# Changes to a minibinder against a Lactonifactor PTS EIIA type-2 domain-containing protein

The binder covered a surface of helices, strands and loops on the PTS EIIA type-2 domain-containing protein from Lactonifactor, where hydrophobic side chains lay among charged ones. All structures and effects on binding described here were computed, and should be read as plausible estimates rather than measurements.

Target sequence: MKDQSILPEENIILESGCLSKEDVIACAVGLVLRNCSEMEKEKLEQEIWERERLAYTGIGSHIALVHAESVTVHCPVTACIRLKEYVDWAPGKAYPPQHRMVKLVFVFAVPKEECPETEILKDMVRRLGKKETVERLMHAKQSREIMGIFQ

Starting binder, 67 residues: MTEERKLFRIQLLKNFLDIMYPPTSKGKYDPKTLFDIAMDVIDDDDEEVKEFVSEILEEYIKDKEKQ

Predicted starting complex, target first:
Amino acid sequence: MKDQSILPEENIILESGCLSKEDVIACAVGLVLRNCSEMEKEKLEQEIWERERLAYTGIGSHIALVHAESVTVHCPVTACIRLKEYVDWAPGKAYPPQHRMVKLVFVFAVPKEECPETEILKDMVRRLGKKETVERLMHAKQSREIMGIFQ
Amino acid sequence: MTEERKLFRIQLLKNFLDIMYPPTSKGKYDPKTLFDIAMDVIDDDDEEVKEFVSEILEEYIKDKEKQ
């Protein structure tokens, strides 16, 4: 039986060198759509930026939730990017430091059609809401550890 | 619960609802279903938390109805 994880190890970057929100979002698109055309990647990137313009995605604890409803996916796809250096998620804005300076980015691309597999995201978000989980994510030394937090 | 934790949980919940219940699903969700989901995600049955979640959901639903 094939073991399918919604956050596969290949979609986890533990020590990203990205230094700007723009670079992080481009990286996220590449993880979510790694085997897709440039046209599809451009579309997802547009969908992400449209969402980013509606409401701020920094949620505190130095975490951001990058997400979009997308025509480019037909099942939910997630990714996790942990940054070597904090990235200013809102240059020039008056957000508290723990909301503005981002260290850990979760990426969620969800289909526009109904998909039962999307229900697994509830468990990921519930776990992310626990203080202990954030500690484990920030101190993980291998991508497999992060993948295992969300099994 | 500290103000920092409270704000984190609010933002997590709002972003989660946007992920699970995007605009193309017509934005018509049963309030009880949303409350049950929110309480499951928050995982805290304290009465102050329940009231807090209810207030956030009322605002969330109003905002969605305007779209």

The binder's first helix lay across target I59, L65, H67, F108, L121 and V125. The loop after it reached target E69, and its second helix approached target K122. Each design was made from, and compared with, the best so far, called the incumbent. All changes refer to binder residues.

## 1. F8I and I19T

With F8I and I19T, the modelled interface deteriorated sharply. Both positions lay in the first helix, where F8 had rested against target I59, G60, S61 and I63, and I19 against target H67 and F108. The variant could not be placed reliably. Both replacements offered less nonpolar surface, a possible cause, but their effects could not be separated.

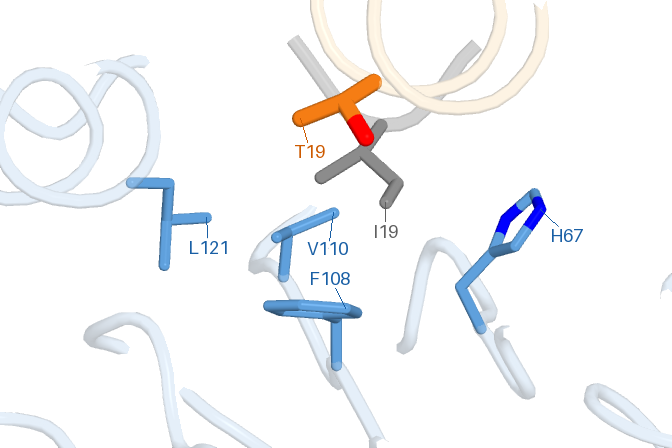
I19T near target H67 and F108, with the variant overlaid on the earlier pose, the old side chain gray, the new one orange and target residues blue. Each close-up shows one of several predicted models, with close polar atoms joined by dashes; some don't hold up in repeat predictions, and the text doesn't count them.

## 2. M20P and P22N

The pair M20P and P22N caused a large deterioration of the modelled interface. M20, ending the first helix, had touched target T118, E119 and L121, while P22 in the loop had met target E69. No dependable pose emerged. Proline lacks a backbone NH and may have distorted the helix end, while asparagine may have loosened the loop.

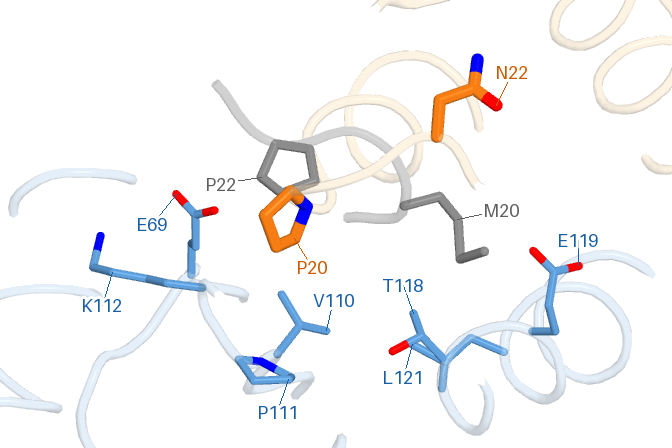
M20P and P22N, overlaid on the earlier pose, near target E69, T118 and L121.

## 3. F8A and I19L

The modelled interface deteriorated greatly with F8A and I19L, and the binder's position became uncertain. Alanine removed the ring that had covered the target's I59 loop. Leucine kept position 19 hydrophobic but moved its branch point, possibly spoiling the fit against target H67 and F108. Either could have been responsible.

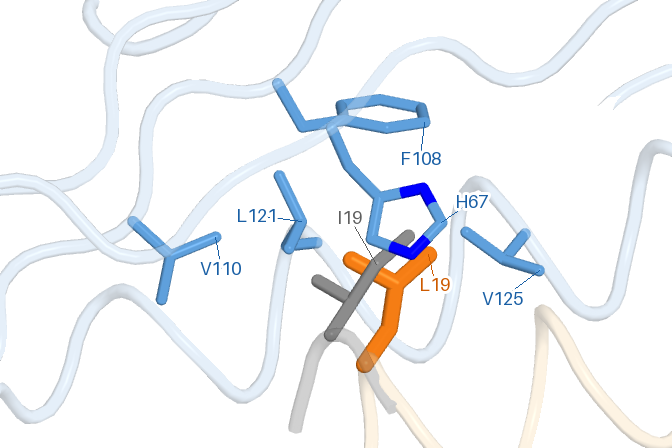
I19L with target H67, F108 and L121.

## 4. F8K and L12P

Under F8K and L12P, the modelled interface deteriorated severely. L12 had nestled among target I59, V125 and L128, one helical turn from F8. The variant's placement was unreliable, plausibly because proline broke the helix at its middle or lysine brought charge to a largely nonpolar contact.

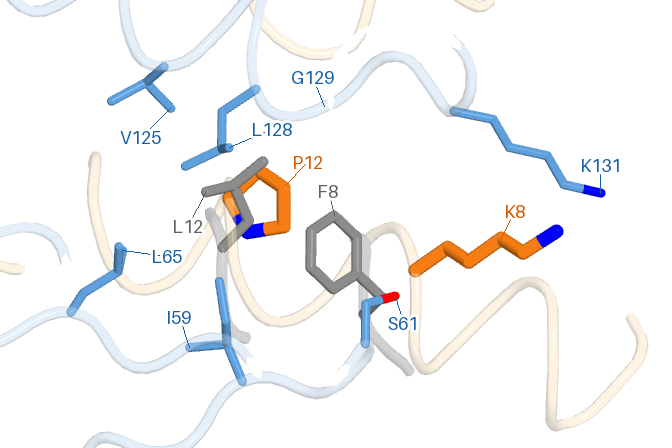
F8K and L12P, overlaid on the earlier pose, near target I59, V125 and L128.

## 5. N15Q and D43P

N15Q with D43P left the modelled interface about level, and the incumbent stayed. In the first helix, N15 had hydrogen-bonded to target R51 and H67. The longer glutamine kept the R51 bond but exchanged H67 for the backbone of target Y56. In the loop after the second helix, proline replaced a salt bridge to target K130 with packing against G129 and K130. Gains and losses may have cancelled.

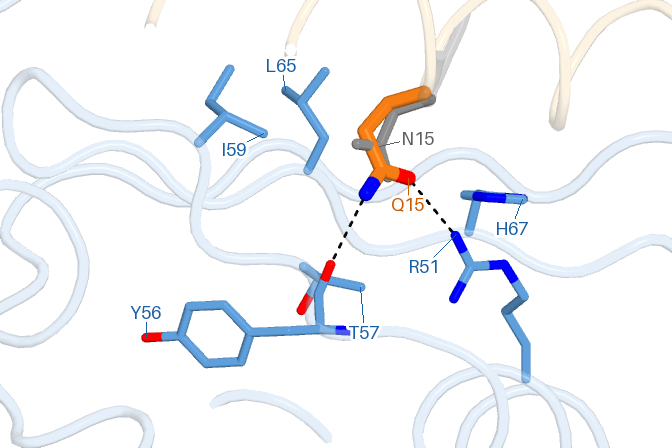
N15Q among target R51, Y56 and H67.

## 6. F16M and I19F

A large deterioration of the modelled interface followed F16M and I19F. In the first helix, F16 had lain on target L121, K122 and V125. Methionine gave up that flat ring, while phenylalanine at 19 may have crowded target H67 and F108. Without a trustworthy pose, neither explanation could be checked.

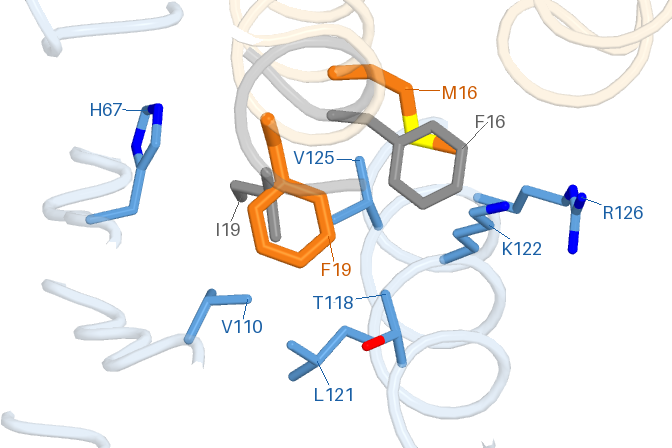
F16M and I19F near target H67, L121, K122 and V125.

## 7. D18A and P23A

With D18A and P23A, the modelled interface deteriorated and the pose became doubtful. D18, in the first helix, had formed a salt bridge with target R51 and touched H67; loop residue P23 had no stable target contact. Losing the charge pair was a likely cause, although alanine could also have made the loop more flexible.

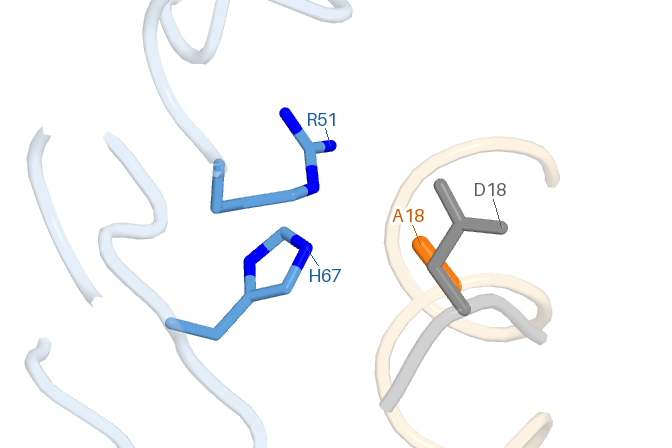
D18A beside target R51 and H67.

## 8. L12M and I19S

L12M and I19S made the modelled interface deteriorate steeply, leaving no credible placement. Methionine preserved the nonpolar character that had suited target I59, V125 and L128. Serine, small and polar, was the more drastic replacement and may have left target H67 and F108 uncovered, though it was not tested alone.

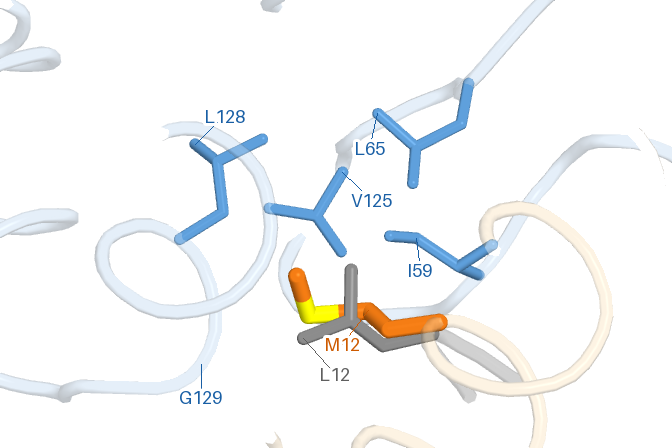
L12M among target I59, V125 and L128.

## 9. F8M and D40E

With F8M and D40E, the modelled interface improved greatly, and this design became the incumbent. M8 only grazed target I59, H99 and G129. In the second helix, E40 kept the salt bridge to target K122 and, being longer, also packed against that lysine.

Elsewhere, binder L7 reached target P96 and binder Q11 hydrogen-bonded to the backbone of target Y56 and G58, while binder L12 and N15 lost some packing. The first helix may have resettled, and neither change could be credited alone.

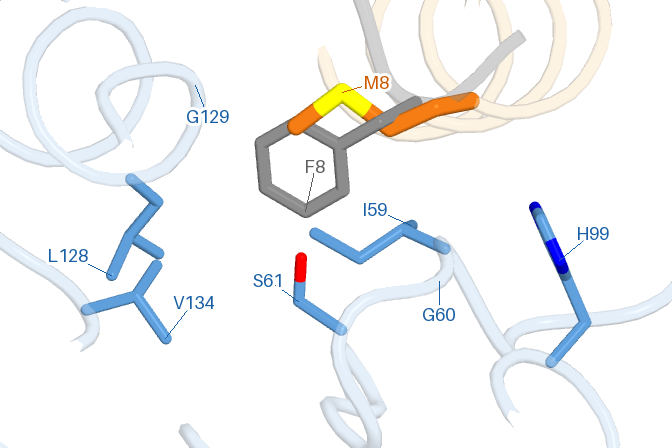
F8M near target I59, H99 and G129.

## 10. F16V and Q67R

The modelled interface deteriorated markedly under F16V and Q67R. Valine retained the contact with target V125 but lost K122, and binder Q11 and N15 lost their hydrogen bonds to the target backbone. At the binder's C-terminus, arginine merely brushed target L54, as glutamine had. Loss of the ring therefore seemed the likelier cause.

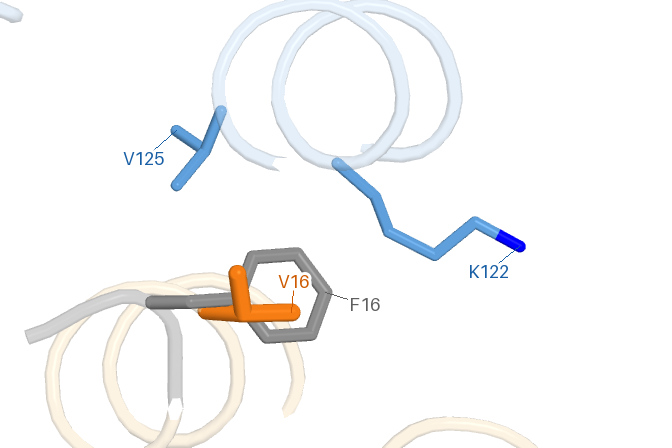
F16V beside target K122 and V125.

## 11. D18T and P23A

D18T together with P23A brought a severe deterioration of the modelled interface, with no reliable pose. Threonine, though polar, could not replace the aspartate's salt bridge to target R51. As in design 7, however, the charge was removed along with P23, which here had lightly touched target E69, so the cause remained ambiguous.

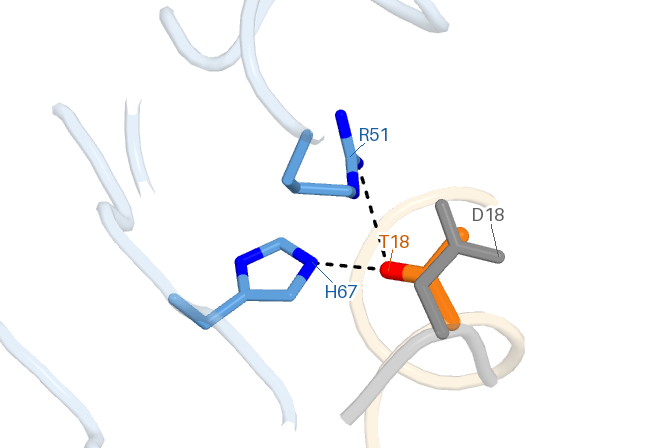
D18T beside target R51 and H67.

## 12. M8F and T24S

M8F and T24S improved the modelled interface, giving a new incumbent. The restored ring packed on target I59, G60 and G129, where methionine had made only glancing contacts; glycines leave room for a flat ring close to the backbone. In the loop, S24 kept threonine's backbone and side-chain hydrogen bonds to target E69 but lost its packing there. Fuller contact at position 8 may explain the gain, though serine could have contributed.

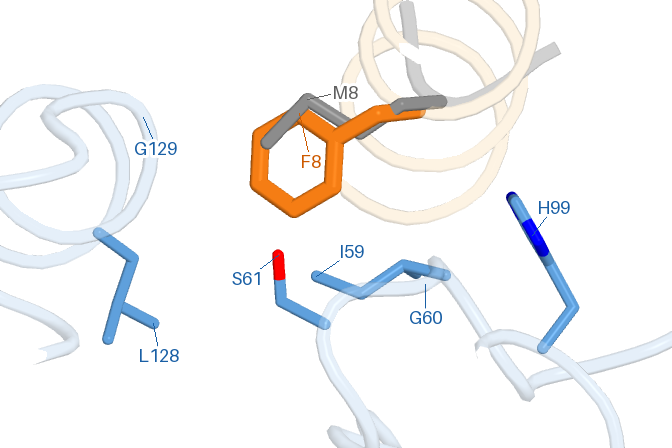
M8F near target I59, G60 and G129.

## 13. R9W and I56V

With R9W and I56V, the modelled interface improved, and both changes were carried forward. R9 in the first helix had made no lasting target contact, whereas tryptophan lay against target G129. Binder L12 also regained target I59, and binder P22 reached target V110. Position 56, in the third helix, engaged the target with neither side chain, suggesting that the new ring mattered more.

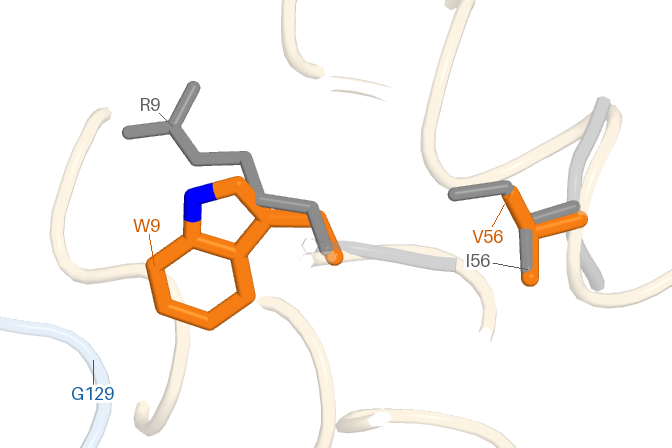
R9W and I56V, with target G129.

## 14. V41I and D43G

The modelled interface was essentially unchanged by V41I and D43G, so neither was kept. In the second helix, isoleucine extended valine's contact with target V125 to K122 and R126. Glycine gave up both the salt bridge to target K130 and packing on R126, perhaps offsetting that gain.

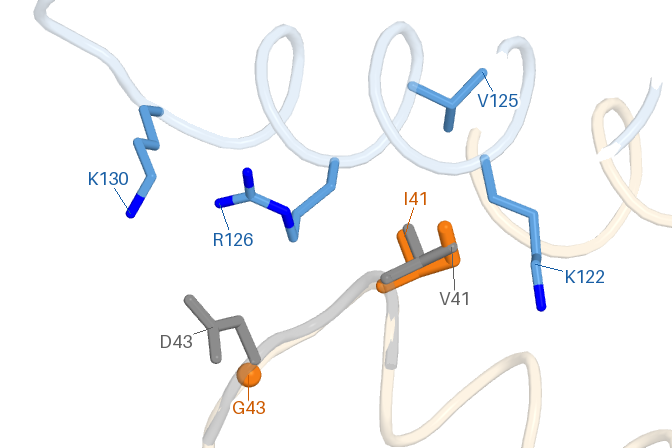
V41I and D43G near target K122, V125, R126 and K130.

## 15. I10T and M20L

I10T and M20L made no appreciable difference to the modelled interface, and the incumbent stood. Position 10, in the first helix, had no persistent target contact before or after. Leucine at 20 kept target T118 and traded K122 for L121, apparently an even exchange between similarly sized hydrophobic side chains.

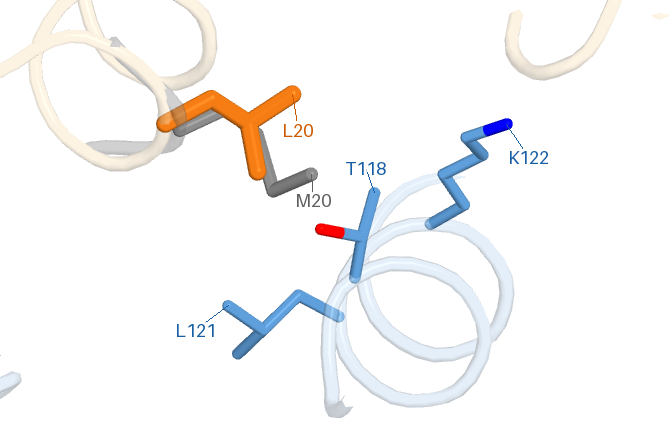
M20L near target T118, L121 and K122.

## 16. F16A and K66S

After F16A and K66S, the modelled interface deteriorated, and both were discarded. Alanine still touched target V125 but lost L121 and K122. Binder I19 gained packing, while binder L12, M20 and V41 lost some. Position 66, in the third helix, made no stable contact either way, again implicating the ring. The contacts did not explain why this setback was smaller than with valine.

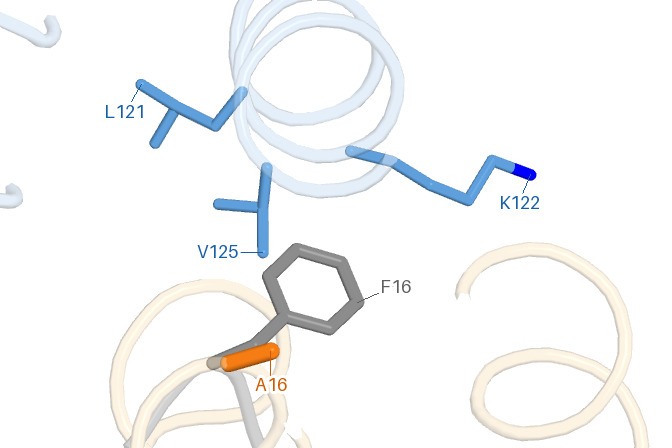
F16A beside target L121, K122 and V125.

## The final design and the target's preferences

Design 13 was the best overall, carrying R9W, T24S, D40E and I56V. Its modelled interface was confidently placed and greatly improved over the start.

Final binder: MTEERKLFWIQLLKNFLDIMYPPSSKGKYDPKTLFDIAMEVIDDDDEEVKEFVSEVLEEYIKDKEKQ

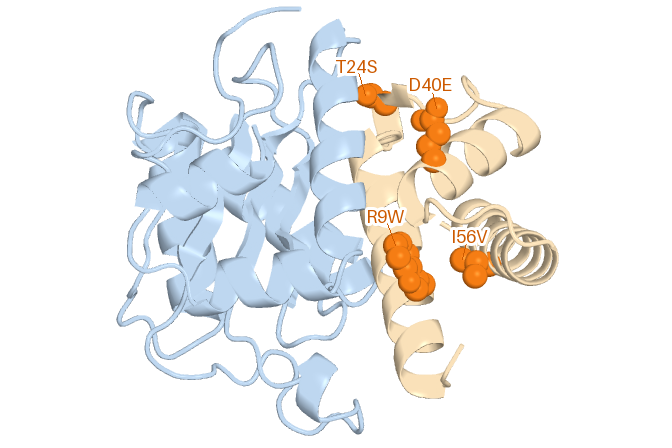
The final complex, with the target pale blue, the binder pale orange and side chains that differ from the start as orange spheres.

The predictions favored an intact first helix with a hydrophobic face: F8 against target I59 and G60, W9 against target G129, L12 against target I59 and V125, F16 against target L121, K122 and V125, and I19 against target H67 and F108. Methionine appeared tolerable at binder position 8, as did leucine at 20.

Around that face, they favored an amide at binder 15 and aspartate at 18 for target R51, a small hydroxyl side chain at 24 for target E69, and glutamate at 40 for target K122. The salt bridge from binder D43 appeared dispensable when other contacts were gained.

They disfavored proline in the first helix, removal of the F16 ring, every replacement tried for I19, and loss of D18 together with P23. Because changes always came in pairs, each preference for a single position remained an inference.